# Fitting a nanobody to the charged surface of TusB

How does a binder cover a surface where charged and greasy side chains lie side by side? Burying a hydrophobic group is favorable, but a charge stripped of its water needs a new partner. The sulfurtransferase complex subunit TusB, from a Candidatus Bathyarchaeota archaeon, poses this problem on a helix bearing E93, D96, I99 and K100, flanked by a strand and loops.

Target sequence: MNILGGVFLTDLLYFVTEKDPACITLASAHKNVDVGICLLQDAVYLGVQRQKDGAFNAAVKSGIPIYAAKRDVNLRGLEKLINSEIKLLDYSEIIDLVIKYNRVINM

Starting nanobody: QVQLVESGGGLVQVGGSLRLSCVVSGSFSDSYVLGWYRQAPGKRREMVADIYSSGFTDYAGSVKGRFTISRDNAKKTSYLQMNNVKPEDTGVYYCRLASDGYYWGQGTQVTVSS

All structures and binding effects here are computed, not measured. Numbering runs sequentially along each chain, without an antibody scheme. Each design makes replacements in the binder, starting from the parent, the best design so far.

## 1. D58V

The binder's D58, in CDR2, hydrogen-bonds to target Y67 and forms a salt bridge with K87. Is predicted binding lower or higher after D58V?

Much lower, and no reliable pose emerges. Valine can make neither polar bond, and this parent may depend on them.

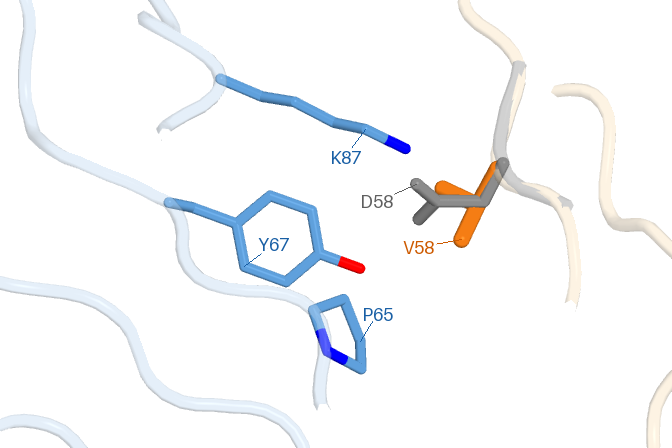
D58V overlaid on the parent's pose near P65, Y67 and K87, with the old side chain gray, the new one orange and target residues blue. Here and below, any dashes link polar atoms that lie close in one sampled model; the text counts only contacts that most of the models share.

## 2. Y102N

In CDR3, Y102 packs against target N102 and hydrogen-bonds to the backbone from K100 to N102. Suppose Y102N were present. Would the nanobody become a poorer binder?

No, it is predicted to be about as good. The asparagine hydrogen-bonds to target N102, perhaps offsetting the lost contacts. The parent stays.

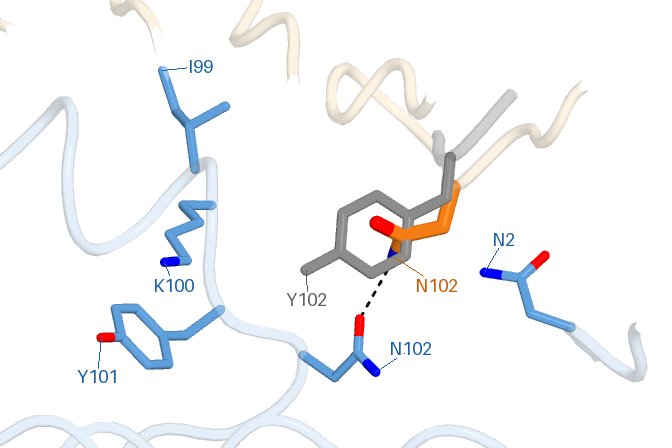
Y102N beside target K100, Y101 and N102.

## 3. S53Y+D58Y+R96D

Binder S53 hydrogen-bonds to target D96, D58 holds Y67 and K87, and R96 pairs with D11 and bonds to the K100 backbone. Is S53Y+D58Y+R96D worse at binding than the parent?

Yes, far worse in the prediction, with no dependable pose. An aspartate facing target D11 could turn attraction into repulsion, but the three effects cannot be separated.

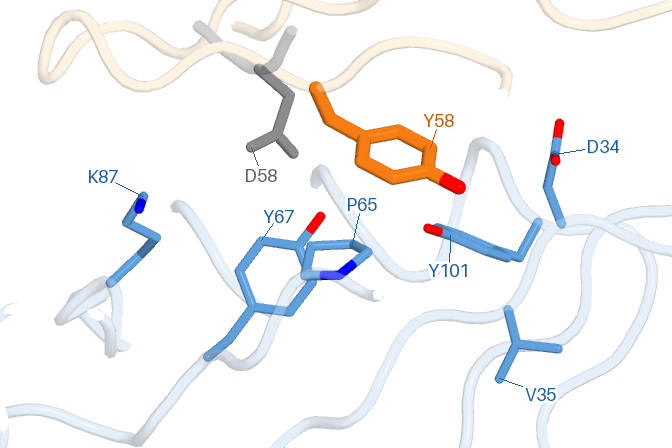
D58Y near target P65, Y67 and K87.

## 4. S31R+Y52L

S31, in CDR1, only grazes target D96 and I99, while Y52, in CDR2, packs against D96, L97 and K100. Does S31R+Y52L raise, lower or preserve predicted binding?

It raises it, and this design becomes the parent. R31 forms a salt bridge with target D96, hydrogen-bonds to the side chain and backbone of S92, and lies against I95 and I99. Arginine's greasy stem and charged tip seem suited to this mixed patch, though the replacements are not tested apart. L52 touches only D96, and the binder loses S53's bond to D96 and F56's contact with Y67.

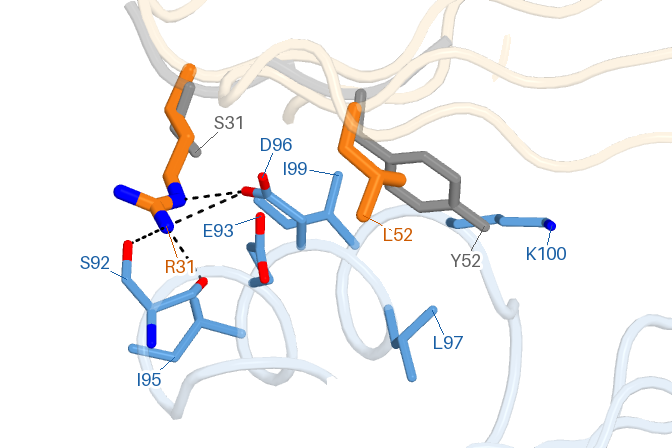
S31R+Y52L against target S92, I95, D96 and I99.

## 5. S54K+D58V+Y102W

In the new parent, S54 hydrogen-bonds to target E93, D58 engages Y67, K87 and K100, and Y102 bonds to the backbone from I99 to N102. Does S54K+D58V+Y102W disrupt association?

No, association is predicted to improve, and all three are carried forward. W102 packs against target D11 and N102 and hydrogen-bonds to N2 and the K100 backbone, while K54 and V58 make only glancing contact. Binder S53 regains its bond to D96, and R96 loses its bridge to D11. The broad tryptophan ring is a plausible, unisolated source of the gain. D58V, so costly in design 1, is tolerated in this setting.

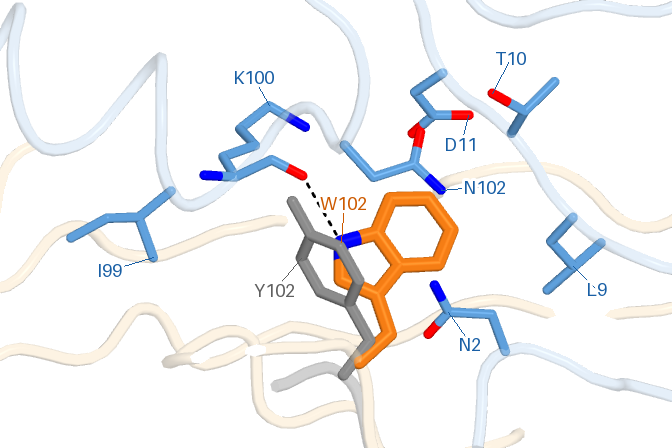
Y102W among target N2, D11, K100 and N102.

## 6. V33L+R96G+Y103V

Binder V33 rests on target D96, I99 and K100, R96 bonds to the K100 backbone, and Y103 brushes M1. Is predicted binding lower or higher after V33L+R96G+Y103V?

Much lower, without a trustworthy pose. Leucine may crowd the helix, or glycine may loosen CDR3 as it gives up arginine's bond.

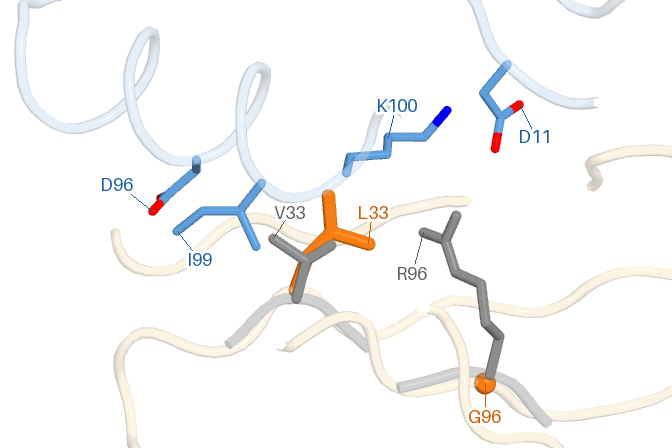
V33L+R96G near target D11, D96, I99 and K100.

## 7. R31I+K54S+W102R

Binder R31 grips the target helix from S92 to I99, K54 skims S92 and D96, and W102 covers D11 and N102. With R31I+K54S+W102R, would the nanobody bind more poorly?

Yes, far more poorly by prediction, and its placement is uncertain. Isoleucine cannot pair with target D96, and the tryptophan ring goes too, so two likely anchors vanish together.

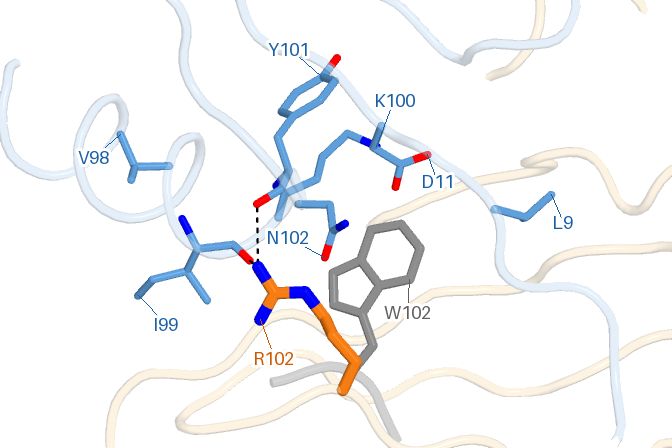
W102R near target L9, D11, K100 and N102.

## 8. S99Y

S99, in CDR3, has only a passing contact with target I99. Is the S99Y variant worse at binding than the parent?

No, they are predicted to be comparable, and the parent stays. Tyrosine also just grazes I99, suggesting a peripheral position. Elsewhere, binder R45 gains salt bridges to D11 and D34, and W104 meets L4, without net benefit.

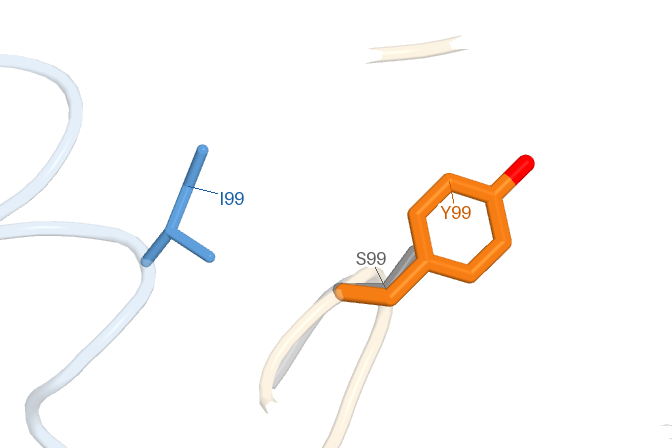
S99Y beside target I99.

## 9. L52I+S99V

Binder L52 packs against target E93 and D96, and S99 sits at the edge of I99. Does L52I+S99V raise, lower or preserve predicted binding?

It lowers it sharply. I52 keeps only D96, V99 still grazes I99, and binder V33 loses D96, while new backbone bonds form to target D34 and K87. Isoleucine branches closer to the backbone than leucine and may unsettle the fit against the helix.

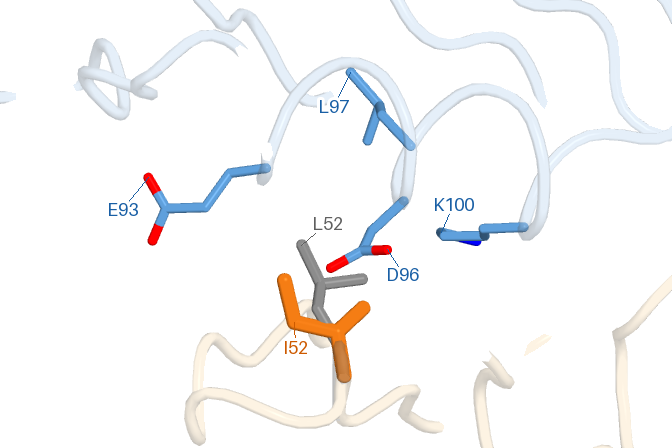
L52I near target E93, D96, L97 and K100.

## 10. S53M+S99Y+Y103W

Binder S53 hydrogen-bonds to target D96 through both side chain and backbone, while S99 and Y103 lightly touch I99 and M1. Does S53M+S99Y+Y103W disrupt association?

Yes, severely in the model, which finds no convincing pose. Since S99Y alone is neutral, suspicion falls on the others, especially methionine, which lacks serine's hydroxyl.

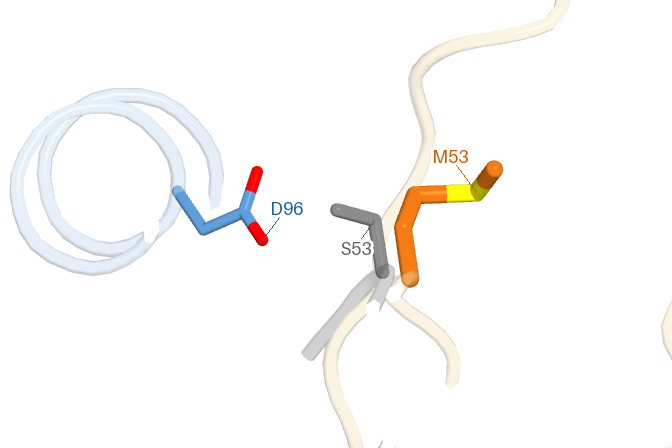
S53M overlaid on the parent's pose beside target D96.

## 11. L52I

Here the leucine lying against target E93 and D96 is replaced on its own. Is predicted binding lower or higher after L52I?

Much lower. The binder adopts a different pose, with I52 against target F15, Y91 and I95. This replacement could therefore account for design 9, and it suggests that shape matters here even between isomers.

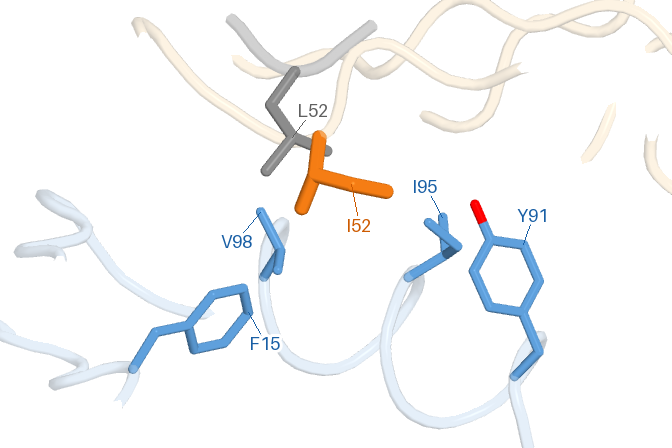
L52I near target F15, Y91 and I95, with the parent overlaid on the new pose.

## 12. A98S

A98, in CDR3, packs against target I99. Suppose A98S were present. Would the nanobody become a poorer binder?

No, it is predicted to be a better one, and it becomes the parent. S98 still rests on I99. Binder R96 recovers its salt bridge with target D11 and W102 reaches T10, while Y37 loses a hydrogen bond to D11. Serine's own contacts do not explain the gain, which may come from a small shift in CDR3.

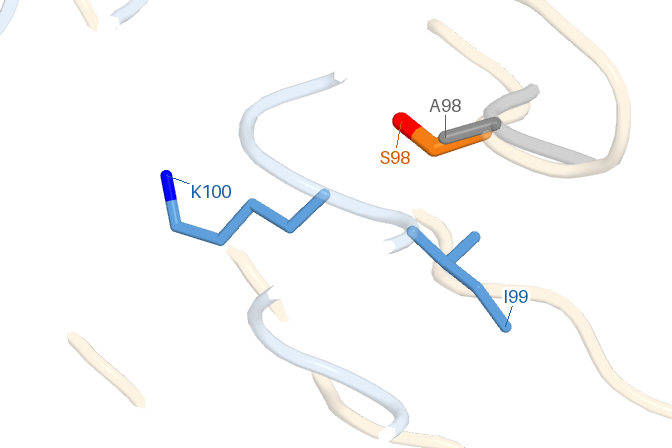
A98S beside target I99 and K100.

## 13. R31Y

Binder R31 bonds to target S92, pairs with D96 and lies on I95 and I99. Is the R31Y variant worse at binding than the parent?

Yes, it is predicted to be far worse. Tyrosine merely brushes I99, and the bonds to S92 and D96 are gone. A rigid, neutral ring apparently cannot stand in for arginine's flexible reach and charge.

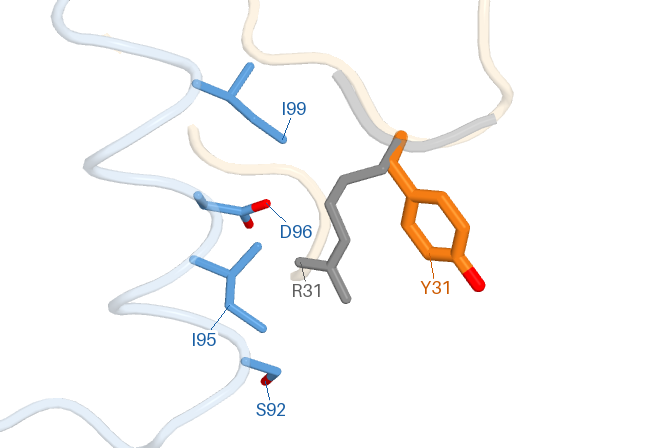
R31Y near target S92, I95, D96 and I99.

## 14. R31I+S53Y+V58W

Binder R31 and S53 both bond to target D96, and V58 now packs against K87. Does R31I+S53Y+V58W raise, lower or preserve predicted binding?

It lowers it greatly, leaving no credible pose. Target D96 loses two partner side chains at once, a likely cause, although the added bulk could also contribute.

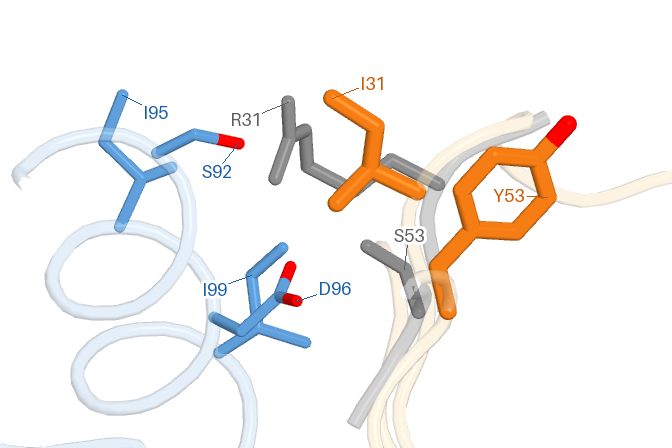
R31I+S53Y overlaid on the parent's pose near target S92, I95, D96 and I99.

## 15. R31L+S53G+F56Y

Next to R31 and S53, the binder's partners for target D96, its F56 lies across K87, L89 and E93. Does R31L+S53G+F56Y disrupt association?

Yes, the predicted loss is large and the pose unresolved. Neither leucine nor glycine offers D96 a polar side chain, which may suffice to explain it. F56Y cannot be judged separately.

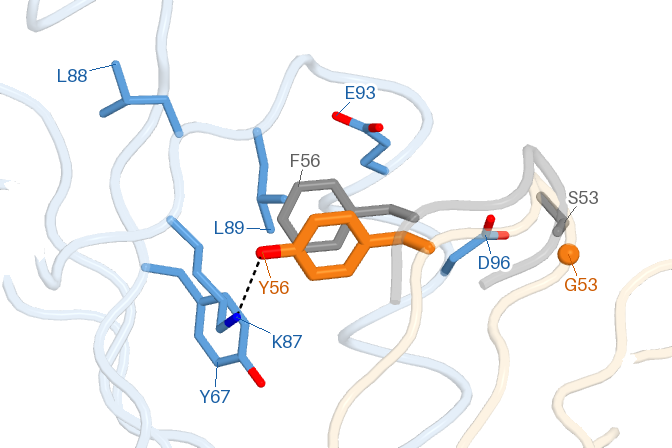
F56Y and S53G near target K87, L89, E93 and D96.

## 16. L52K+F56W

Binder L52 rests on target D96, and F56 covers K87, L89 and E93. Is predicted binding lower or higher after L52K+F56W?

Much lower, with no settled pose. Lysine might seem a natural partner for D96, but it may lack leucine's fit, or tryptophan may be too large for its spot.

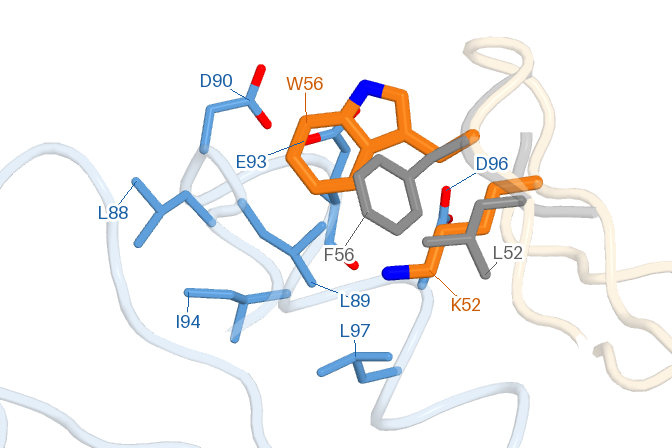
L52K+F56W overlaid on the parent's pose near target L89, E93 and D96.

## 17. S53G

The binder's S53 meets target D96 with both its hydroxyl and its backbone. With S53G alone, would the nanobody bind more poorly?

Yes, far more poorly by prediction, and no pose is well supported. Glycine removes the hydroxyl and may make CDR2 more flexible. Losing that hydroxyl could also underlie designs 10, 14 and 15.

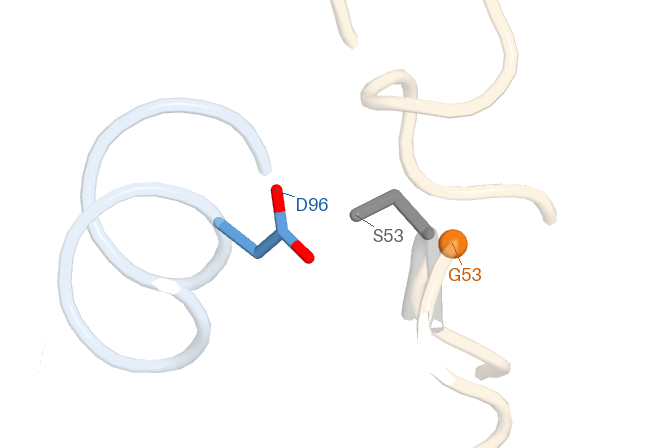
S53G overlaid on the parent's pose beside target D96.

## 18. D50E+R96Y+W102N

Binder D50 pairs with target K100, R96 pairs with D11, and W102 spreads over N2, L9, T10, D11 and N102. Is D50E+R96Y+W102N worse at binding than the parent?

Yes, far worse in the model, with no reliable pose. Glutamate keeps the charge but may overreach, tyrosine cannot form a salt bridge, and asparagine covers less surface. Any of these could contribute.

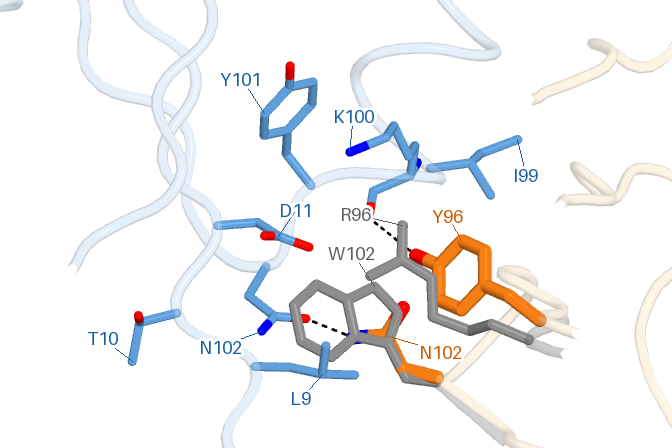
W102N and R96Y near target L9, T10, D11, K100 and N102.

## 19. F56H+R96E+S98Y

Binder F56 covers target K87, L89 and E93, R96 bonds to D11 and the K100 backbone, and S98 rests on I99. Does F56H+R96E+S98Y raise, lower or preserve predicted binding?

It lowers it steeply. H56 hydrogen-bonds to target E93 and the L88 backbone, and Y98 packs against I99 and K100, but E96 finds no lasting contact. Binder R31, V33 and W102 each lose a contact too. Repulsion between E96 and target D11 is one plausible cause.

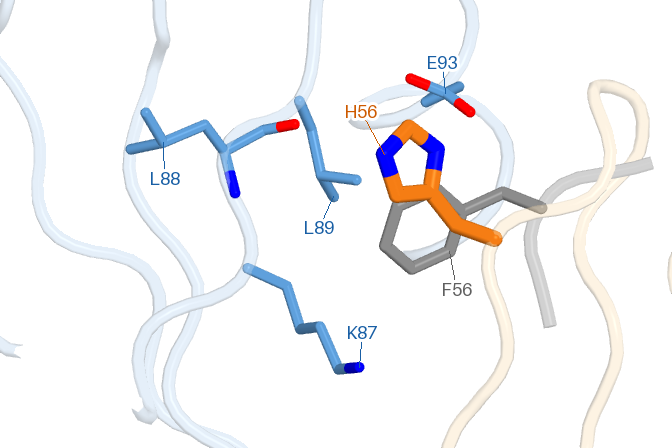
F56H near target K87, L88, L89 and E93.

## What the predictions favor

The best design overall is design 12, carrying S31R+Y52L+S54K+D58V+A98S+Y102W. It is predicted to bind far better than the starting nanobody, with a confidently modelled interface.

Final sequence: QVQLVESGGGLVQVGGSLRLSCVVSGSFSDRYVLGWYRQAPGKRREMVADILSKGFTVYAGSVKGRFTISRDNAKKTSYLQMNNVKPEDTGVYYCRLSSDGWYWGQGTQVTVSS

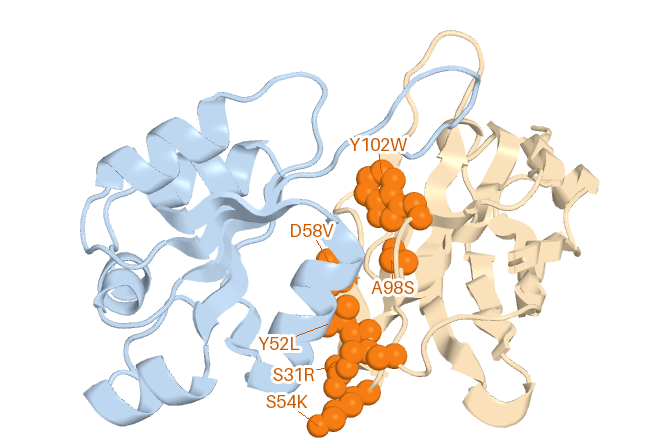
The final complex, with the target pale blue, the binder pale orange and side chains that differ from the start as orange spheres.

The predictions favor a binder that gives target D96 polar partners: arginine at binder position 31, which also covers I95 and I99, and serine at 53. Leucine at 52 completes that grip, and a small serine at 98 does better than alanine beside target I99. Single replacements support these choices.

Less directly, the models favor tryptophan at 102 over the target's loops, valine at 33 against the helix and phenylalanine at 56 over L89. Binder D50, R96 and framework R44 supply opposite charges for target K100, D11 and D34. Binder position 99 accepts serine or tyrosine, while the need for aspartate at 58 depends on context.

The predictions argue against removing the partners of target D96 and against isoleucine at binder position 52. They also caution against replacing binder R96, especially with an acid, although that is only tried alongside other replacements.